# Tuning a small helical binder against a ribosomal subunit interface protein

Our target was a ribosomal subunit interface protein from Betaproteobacteria. The site ran along one of its helices and extended onto the neighbouring strands and loops, with alanines and leucines in the middle and charged and polar side chains around them.

Here is the target sequence: MNLKIQAQDLPLTDALRQHLAARLAHALNHGRDVFTRIVVRLSEVDGPRGGKDRCCGIEVRLKGAPALIVEDIQSDLYLAIDRASARIGRALDRHLARRRDFPMISATRQQPLTEETPCSALPTDR

We began with a helical minibinder of 65 residues: PSEEEERFEREFEEFEREAVRKADEAIAAGRRKELEDEFPISSAGKFKKYLLLLLDFLIELREAN

Backbone model:
Amino acid sequence: MNLKIQAQDLPLTDALRQHLAARLAHALNHGRDVFTRIVVRLSEVDGPRGGKDRCCGIEVRLKGAPALIVEDIQSDLYLAIDRASARIGRALDRHLARRRDFPMISATRQQPLTEETPCSALPTDR
Amino acid sequence: PSEEEERFEREFEEFEREAVRKADEAIAAGRRKELEDEFPISSAGKFKKYLLLLLDFLIELREAN
């Protein structure tokens, strides 16, 4: 199993390492046999209003399928990790369900960097 | 939800809390094999994937810093 972390402008404290590892392991343990590599990107960015935002991006590379990619931005890094981990876990669940029957459209993530729906698509009926 | 699922969630939360701290300490001391012996074998069948994945992640994250 290969996990890489890229933390830019953020110290990787013991508490942060432990939290990230626990959240990722909890979210991904049910699909350990299907992923080969995980990349986590933690960064600090300036918000449009001058505040500091924390970004947690998670990419899970899968055996024989497109990677699962999520990104979450919060004012709190631990919250960003929690929410990104929950999102990637749900994406993995959907992938595993479709992989059992037909690997047609198993992943909702194709090319977007975030879990958010692009504004060009209205998910609700009119 | 069944009582079994609620009991499992409670066991998992207790296992997770204890595993995270002990795993990081064992890895820092180079005692990964001793950690695997400390957790109850009866629990390991349900939590084995979690424990092994947690250990792998903690090792990789120490190398990142």

Every structure and every verdict on binding here came from computation, and none from measurement.

In the starting model, the binder's third helix laid Tyr50, Leu53, Leu54, Phe57, Leu58 and Leu61 against the site. Its first helix supplied two salt bridges, from Glu16 to target Arg23 and from Asp24 to target Arg17. Each design was made from, and compared with, the best one so far, which I'll call the template.

## Along the third helix

Let's begin with binder Lys49 to Arg. What this mutation did to predicted binding, relative to the template, was reduce it. The lysine had only grazed target Asn29, Arg32 and Asp33. Arginine kept the positive charge on a broader end group, but the design could not be placed reliably on the target, and such faint contacts did not explain the loss.

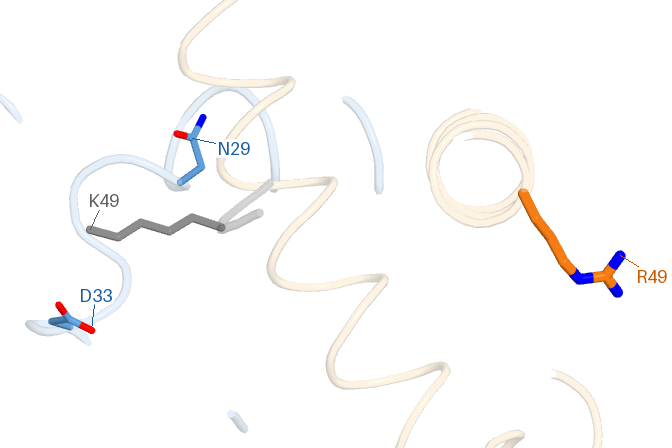
Binder Lys49 to Arg, overlaid on the template's pose near target Asn29 and Asp33, with the old side chain gray, the new one orange and target residues blue. The close-ups each come from a single predicted structure, whose polar contacts are dashed; the text counts only contacts that most of the models share.

The next design took on two mutations, Phe57 to Leu and Asn65 to Gln, and its predicted engagement with the target was enhanced. Binder Phe57 had rested against target Leu3, Ala21, Leu24, Ala25 and Ile38. Leucine kept the contacts on the target helix, gave up Leu3 and Ile38, and reached Met1, while binder Leu54 picked up target Ala25. At the binder's tip, Gln65 touched target Leu12 as asparagine had, and added a hydrogen bond to its backbone.

Perhaps the smaller leucine let the helices settle together, or perhaps glutamine's extra reach mattered. We can't separate the two, and both went into the new template.

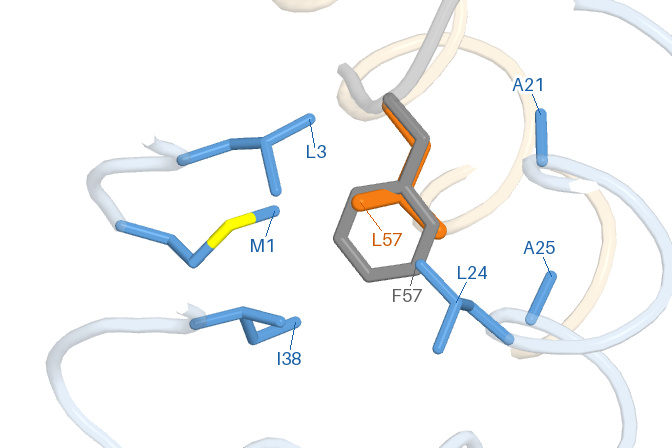
Binder Phe57 to Leu among target Met1, Leu3, Ala21, Leu24, Ala25 and Ile38.

With Glu60 to Gln, the binder was predicted to hold the target less firmly. The glutamate had leaned on Leu3, in a target strand. Glutamine has nearly the same shape without the negative charge, so the charge may have mattered in this template, though there was no dependable model of the new complex to show how.

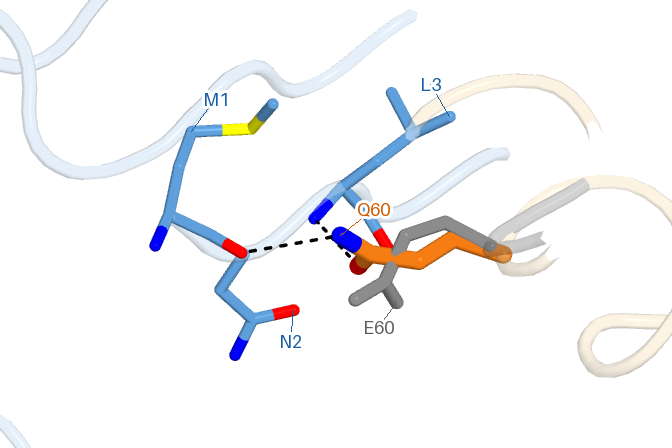
Binder Glu60 to Gln beside target Met1, Asn2 and Leu3.

In the model, Lys49 to Arg, now on the template carrying Leu57 and Gln65, appeared to leave the binder worse at binding. Here the lysine had just brushed target Asn29 and Arg32, and the arginine design again had an uncertain placement. A conservative exchange had thus cost something in two backgrounds, for no reason visible in the contacts.

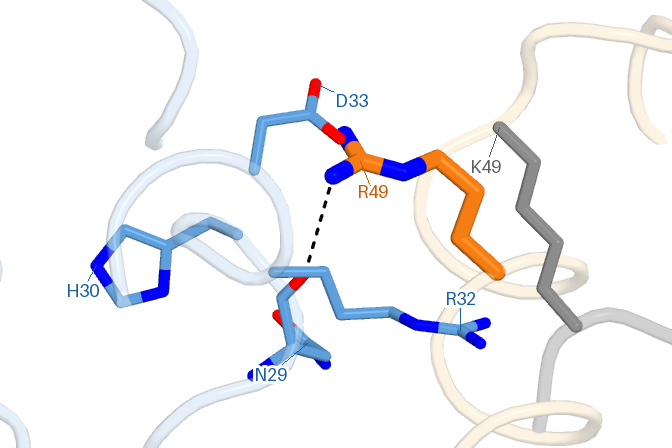
Binder Lys49 to Arg near target Asn29, His30, Arg32 and Asp33.

With Lys46 to Phe and Gln65 to Asn together, the binder's computed affinity fell. Binder Lys46 had made no lasting contact with the target, whereas Gln65 had hydrogen bonded to the backbone of target Leu12. Shortening the amide may have cost that bond, or an aromatic ring may have been ill suited to a position off the interface. No trustworthy structure emerged, and neither mutation could be blamed alone.

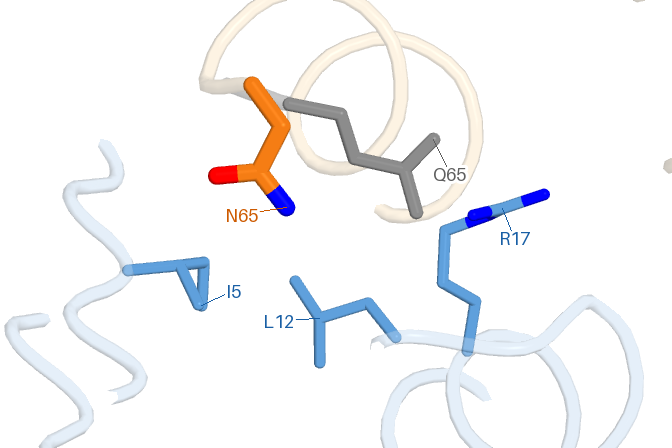
Binder Gln65 to Asn with target Ile5, Leu12 and Arg17.

## The charged rim and the hydrophobic centre

Now let's cross to the binder's first helix. When Asp24 to Arg was applied, predicted binding weakened sharply. Although it sat near the like charge of target Asp14, the aspartate had formed a salt bridge with target Arg17 and a hydrogen bond with Gln18. The new contacts could not be established, but reversing the charge would plausibly have turned attraction to Arg17 into repulsion.

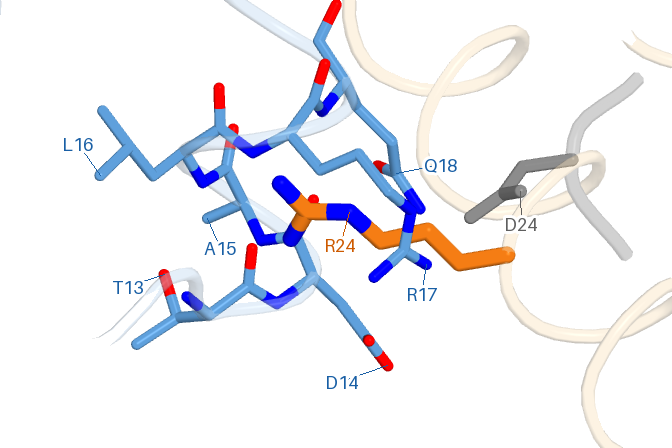
Binder Asp24 to Arg, overlaid on the template's pose beside the target stretch from Thr13 to Gln18.

At the same position, what Asp24 to Thr did to modelled binding was reduce it. Threonine can hydrogen bond but cannot make a salt bridge, and its branched side chain is a modest fit for a helix. This design also lacked a clear binding arrangement. Still, a neutral residue cost less than a positive one, which suggested that charge counted here.

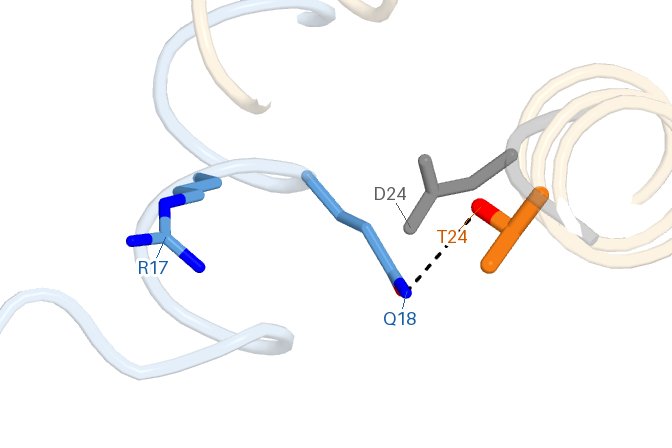
Binder Asp24 to Thr facing target Arg17 and Gln18.

When the binder took on Lys49 to Glu and Glu60 to Tyr, both in the third helix, its predicted engagement was severely impaired. One mutation reversed a charge at the fringe of target Asn29 and Arg32. The other replaced the acid lying against target Leu3 with a bulky ring. Either could have done the damage, and the modelled complex was too uncertain to tell us more.

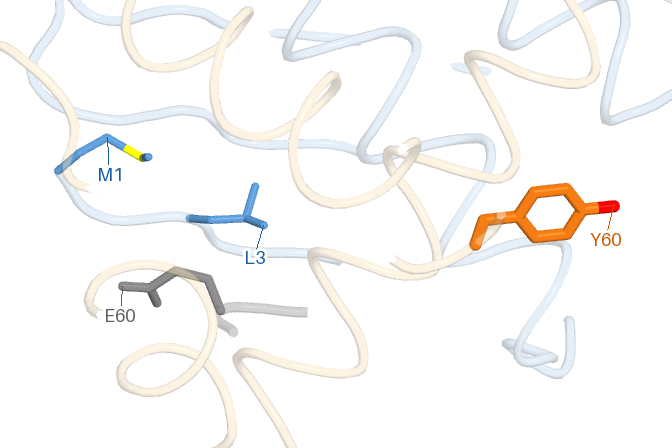
Binder Glu60 to Tyr, overlaid on the template's pose near target Met1 and Leu3.

With Leu53 to Ala, the binder held the target far less firmly in the prediction. This leucine had nestled among target Ala25, Leu28, Asn29, Arg32 and Phe35. Alanine's lone methyl group could hardly fill that space, so lost hydrophobic packing was the likely cause, although the design gave no reliable structure to check.

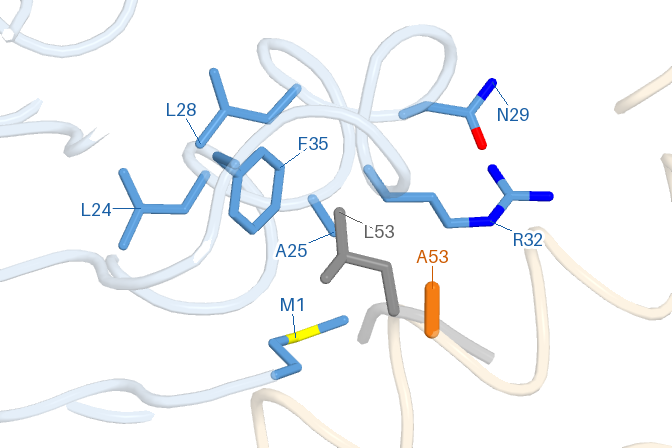
Binder Leu53 to Ala amid target residues including Ala25, Leu28, Asn29, Arg32 and Phe35.

Back on the first helix, Glu16 to Tyr appeared in the model to leave the binder much worse at binding. The glutamate had paired with target Arg23. Where the tyrosine would sit remained unclear, but it removed the charge needed for that salt bridge and brought a large ring to accommodate.

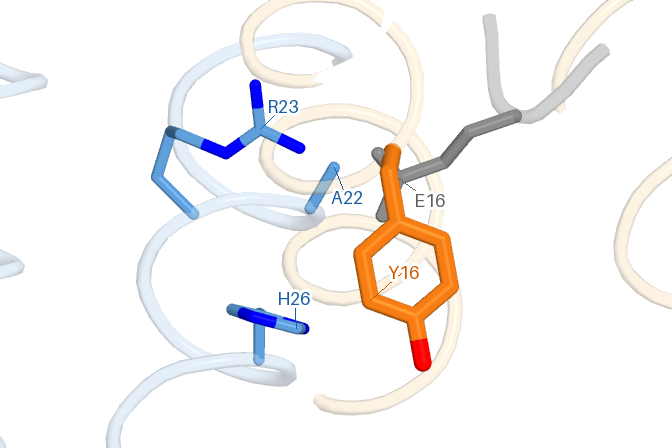
Binder Glu16 to Tyr, overlaid on the template's pose near target Ala22, Arg23 and His26.

With Glu16 to Asn, the binder's predicted affinity fell, and again no convincing complex emerged. Asparagine is polar, but it is short and neutral and could not replace an ion pair with target Arg23. Both replacements pointed to a preference for the acid, with tyrosine's bulk perhaps adding to the penalty. The template stayed as it was.

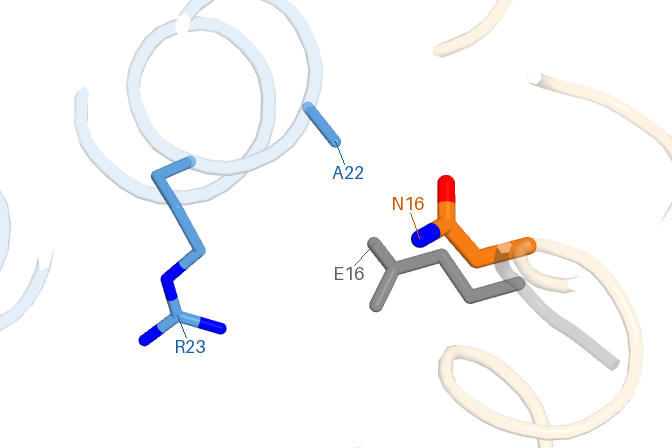
Binder Glu16 to Asn beside target Ala22 and Arg23.

## On and around the helix faces

When Ile59 to Glu was applied to the binder's third helix, predicted binding strengthened greatly. Neither side chain made steady contact with the target. Nearby, binder Leu58 traded target Gln18 for Arg17, and binder Leu57 lost touch with target Met1, but those small shifts did not explain so large a gain.

One possibility was that glutamate suited an outward position on a helix better than a greasy, branched isoleucine. Another was that extra negative charge complemented the arginines around the site. This design became the template.

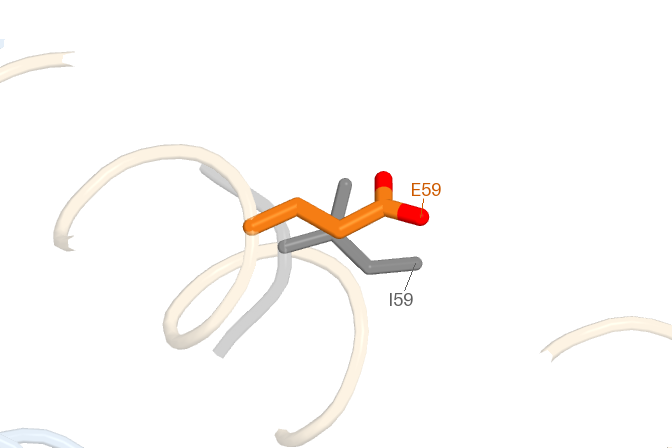
Binder Ile59 to Glu, with no target residue near enough to be drawn.

What Tyr50 to Asn and Leu57 to Phe together did to predicted binding was reduce it. Binder Tyr50 had covered target Ala25, His26 and Asn29, while asparagine kept only Asn29, with a backbone hydrogen bond. In this template binder Leu57 touched target Leu3, Ala21, Leu24 and Ala25, and phenylalanine kept those and added Ile38.

Their neighbours shifted too. Binder Leu54 moved from target Ala25 to Ala22, binder Leu58 moved from target Arg17 to Gln18, and binder Asp56 left target Met1. Losing the tyrosine's broad surface may have hurt, or the larger residue at 57 may have changed how the helix was seated. The pair left that open.

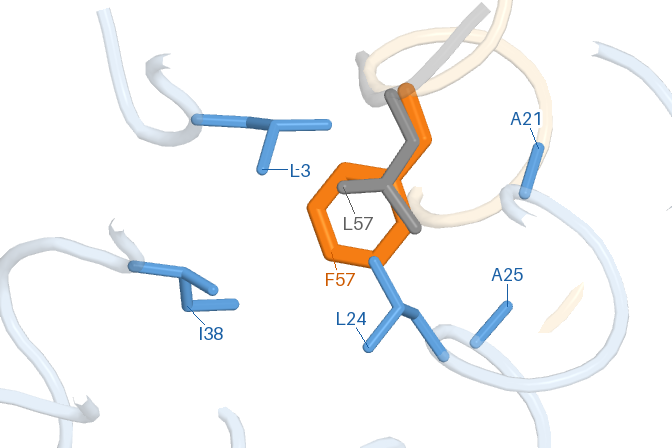
Binder Leu57 to Phe among target Leu3, Ala21, Leu24, Ala25 and Ile38.

When the binder took on Asp24 to Glu, its computed engagement was essentially preserved, and the template kept its aspartate. The longer acid lost the salt bridge to target Arg17 and the hydrogen bond to Gln18, which it now only skimmed. Binder Leu52 gained target Arg32, while binder Val20 lost target Ala22, and binder Leu58 and Arg62 came away from target Arg17.

Compare that with threonine and arginine at this position. Of the three replacements, only the acid was tolerated, so negative charge in this region may have mattered more than one precise bond.

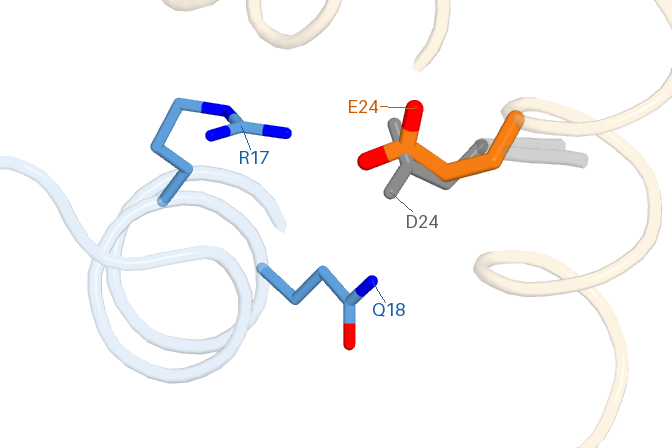
Binder Asp24 to Glu facing target Arg17 and Gln18.

## Beside the target's first strand

With Glu60 to Gln, this time alongside Glu59, the binder was predicted to hold the target more firmly. Where glutamate had simply rested on target Leu3, glutamine hydrogen bonded to the backbone of Met1 and Leu3 and lay against Asn2 and Leu3. Binder Leu52 gained target Arg32 and binder Leu57 regained target Met1, while binder Leu58 lost target Arg17.

An amide can both donate and accept hydrogen bonds, which suits an exposed stretch of backbone. Yet you'll remember that this mutation had lowered predicted binding earlier, and the two templates differed only at position 59. Perhaps Glu59 supplied the negative charge that its neighbour gave up. Gln60 was carried into the template.

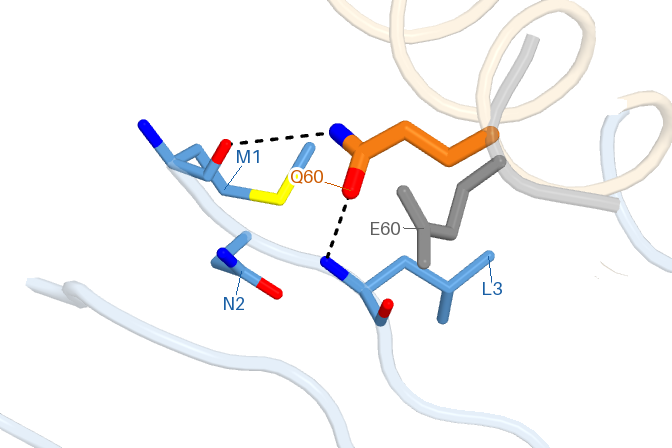
Binder Glu60 to Gln alongside target Met1, Asn2 and Leu3.

In the model, Gln60 to Leu appeared to leave the binder worse at binding. Leucine still touched target Met1, Asn2 and Leu3, but its side chain could make no hydrogen bonds, and binder Leu57 lost contact with target Met1 and Leu3. Covering this strand was apparently worth less than pairing with its backbone.

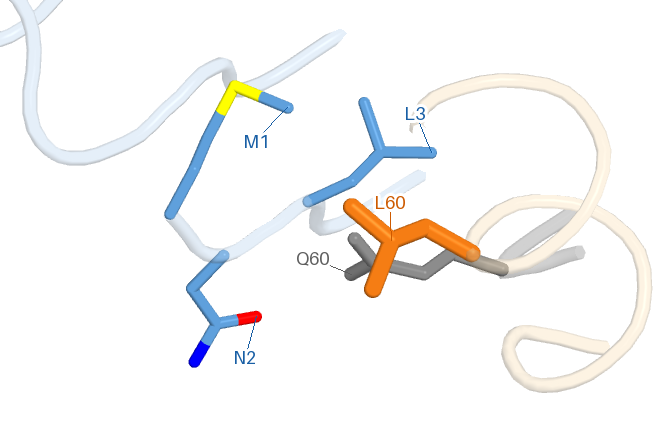
Binder Gln60 to Leu beside target Met1, Asn2 and Leu3.

## The interface as a whole

The best design overall carried Phe57 to Leu, Ile59 to Glu, Glu60 to Gln and Asn65 to Gln. It was predicted to bind far better than the starting design, and its interface was modelled with confidence.

Here is its sequence: PSEEEERFEREFEEFEREAVRKADEAIAAGRRKELEDEFPISSAGKFKKYLLLLLDLLEQLREAQ

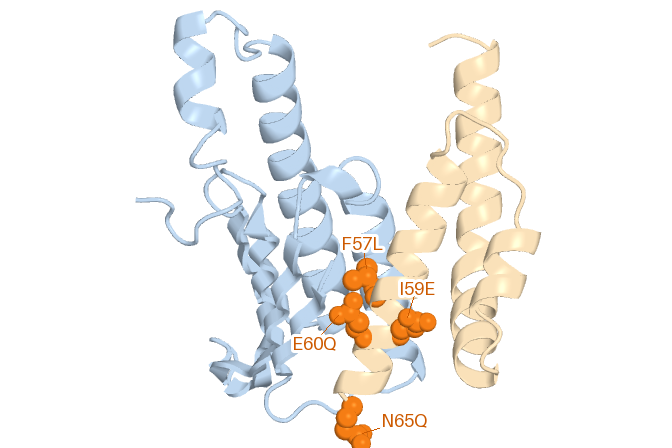
The whole final complex, with the target pale blue, the binder pale orange and the side chains that differ from the start shown as orange spheres.

So what did this target want from a binder? The predictions favored a hydrophobic helix face along target Ala21, Leu24, Ala25 and Leu28. Binder Leu53 needed more bulk than alanine offered. Tyr50 and Leu57 were favored as well, though they were varied only in paired mutations, and Leu54, Leu58 and Leu61 completed that face without being tested.

Around the centre, the predictions favored an acid at binder position 24, near target Arg17, and glutamate at 16, although in the final model it hydrogen bonded to target His26 instead of pairing with Arg23. They favored glutamine at binder position 60 for the target's backbone, provided that Glu59 sat next to it, off the interface. The case for binder Gln65 was thinner, since it was never isolated and its contact did not persist in the final model.

The choices to avoid, by these predictions, were shrinking binder Leu53, removing the negative charge at 16 or 24, exchanging Lys49 for arginine, and putting a purely hydrophobic side chain at 60, where the target offered backbone hydrogen bonds.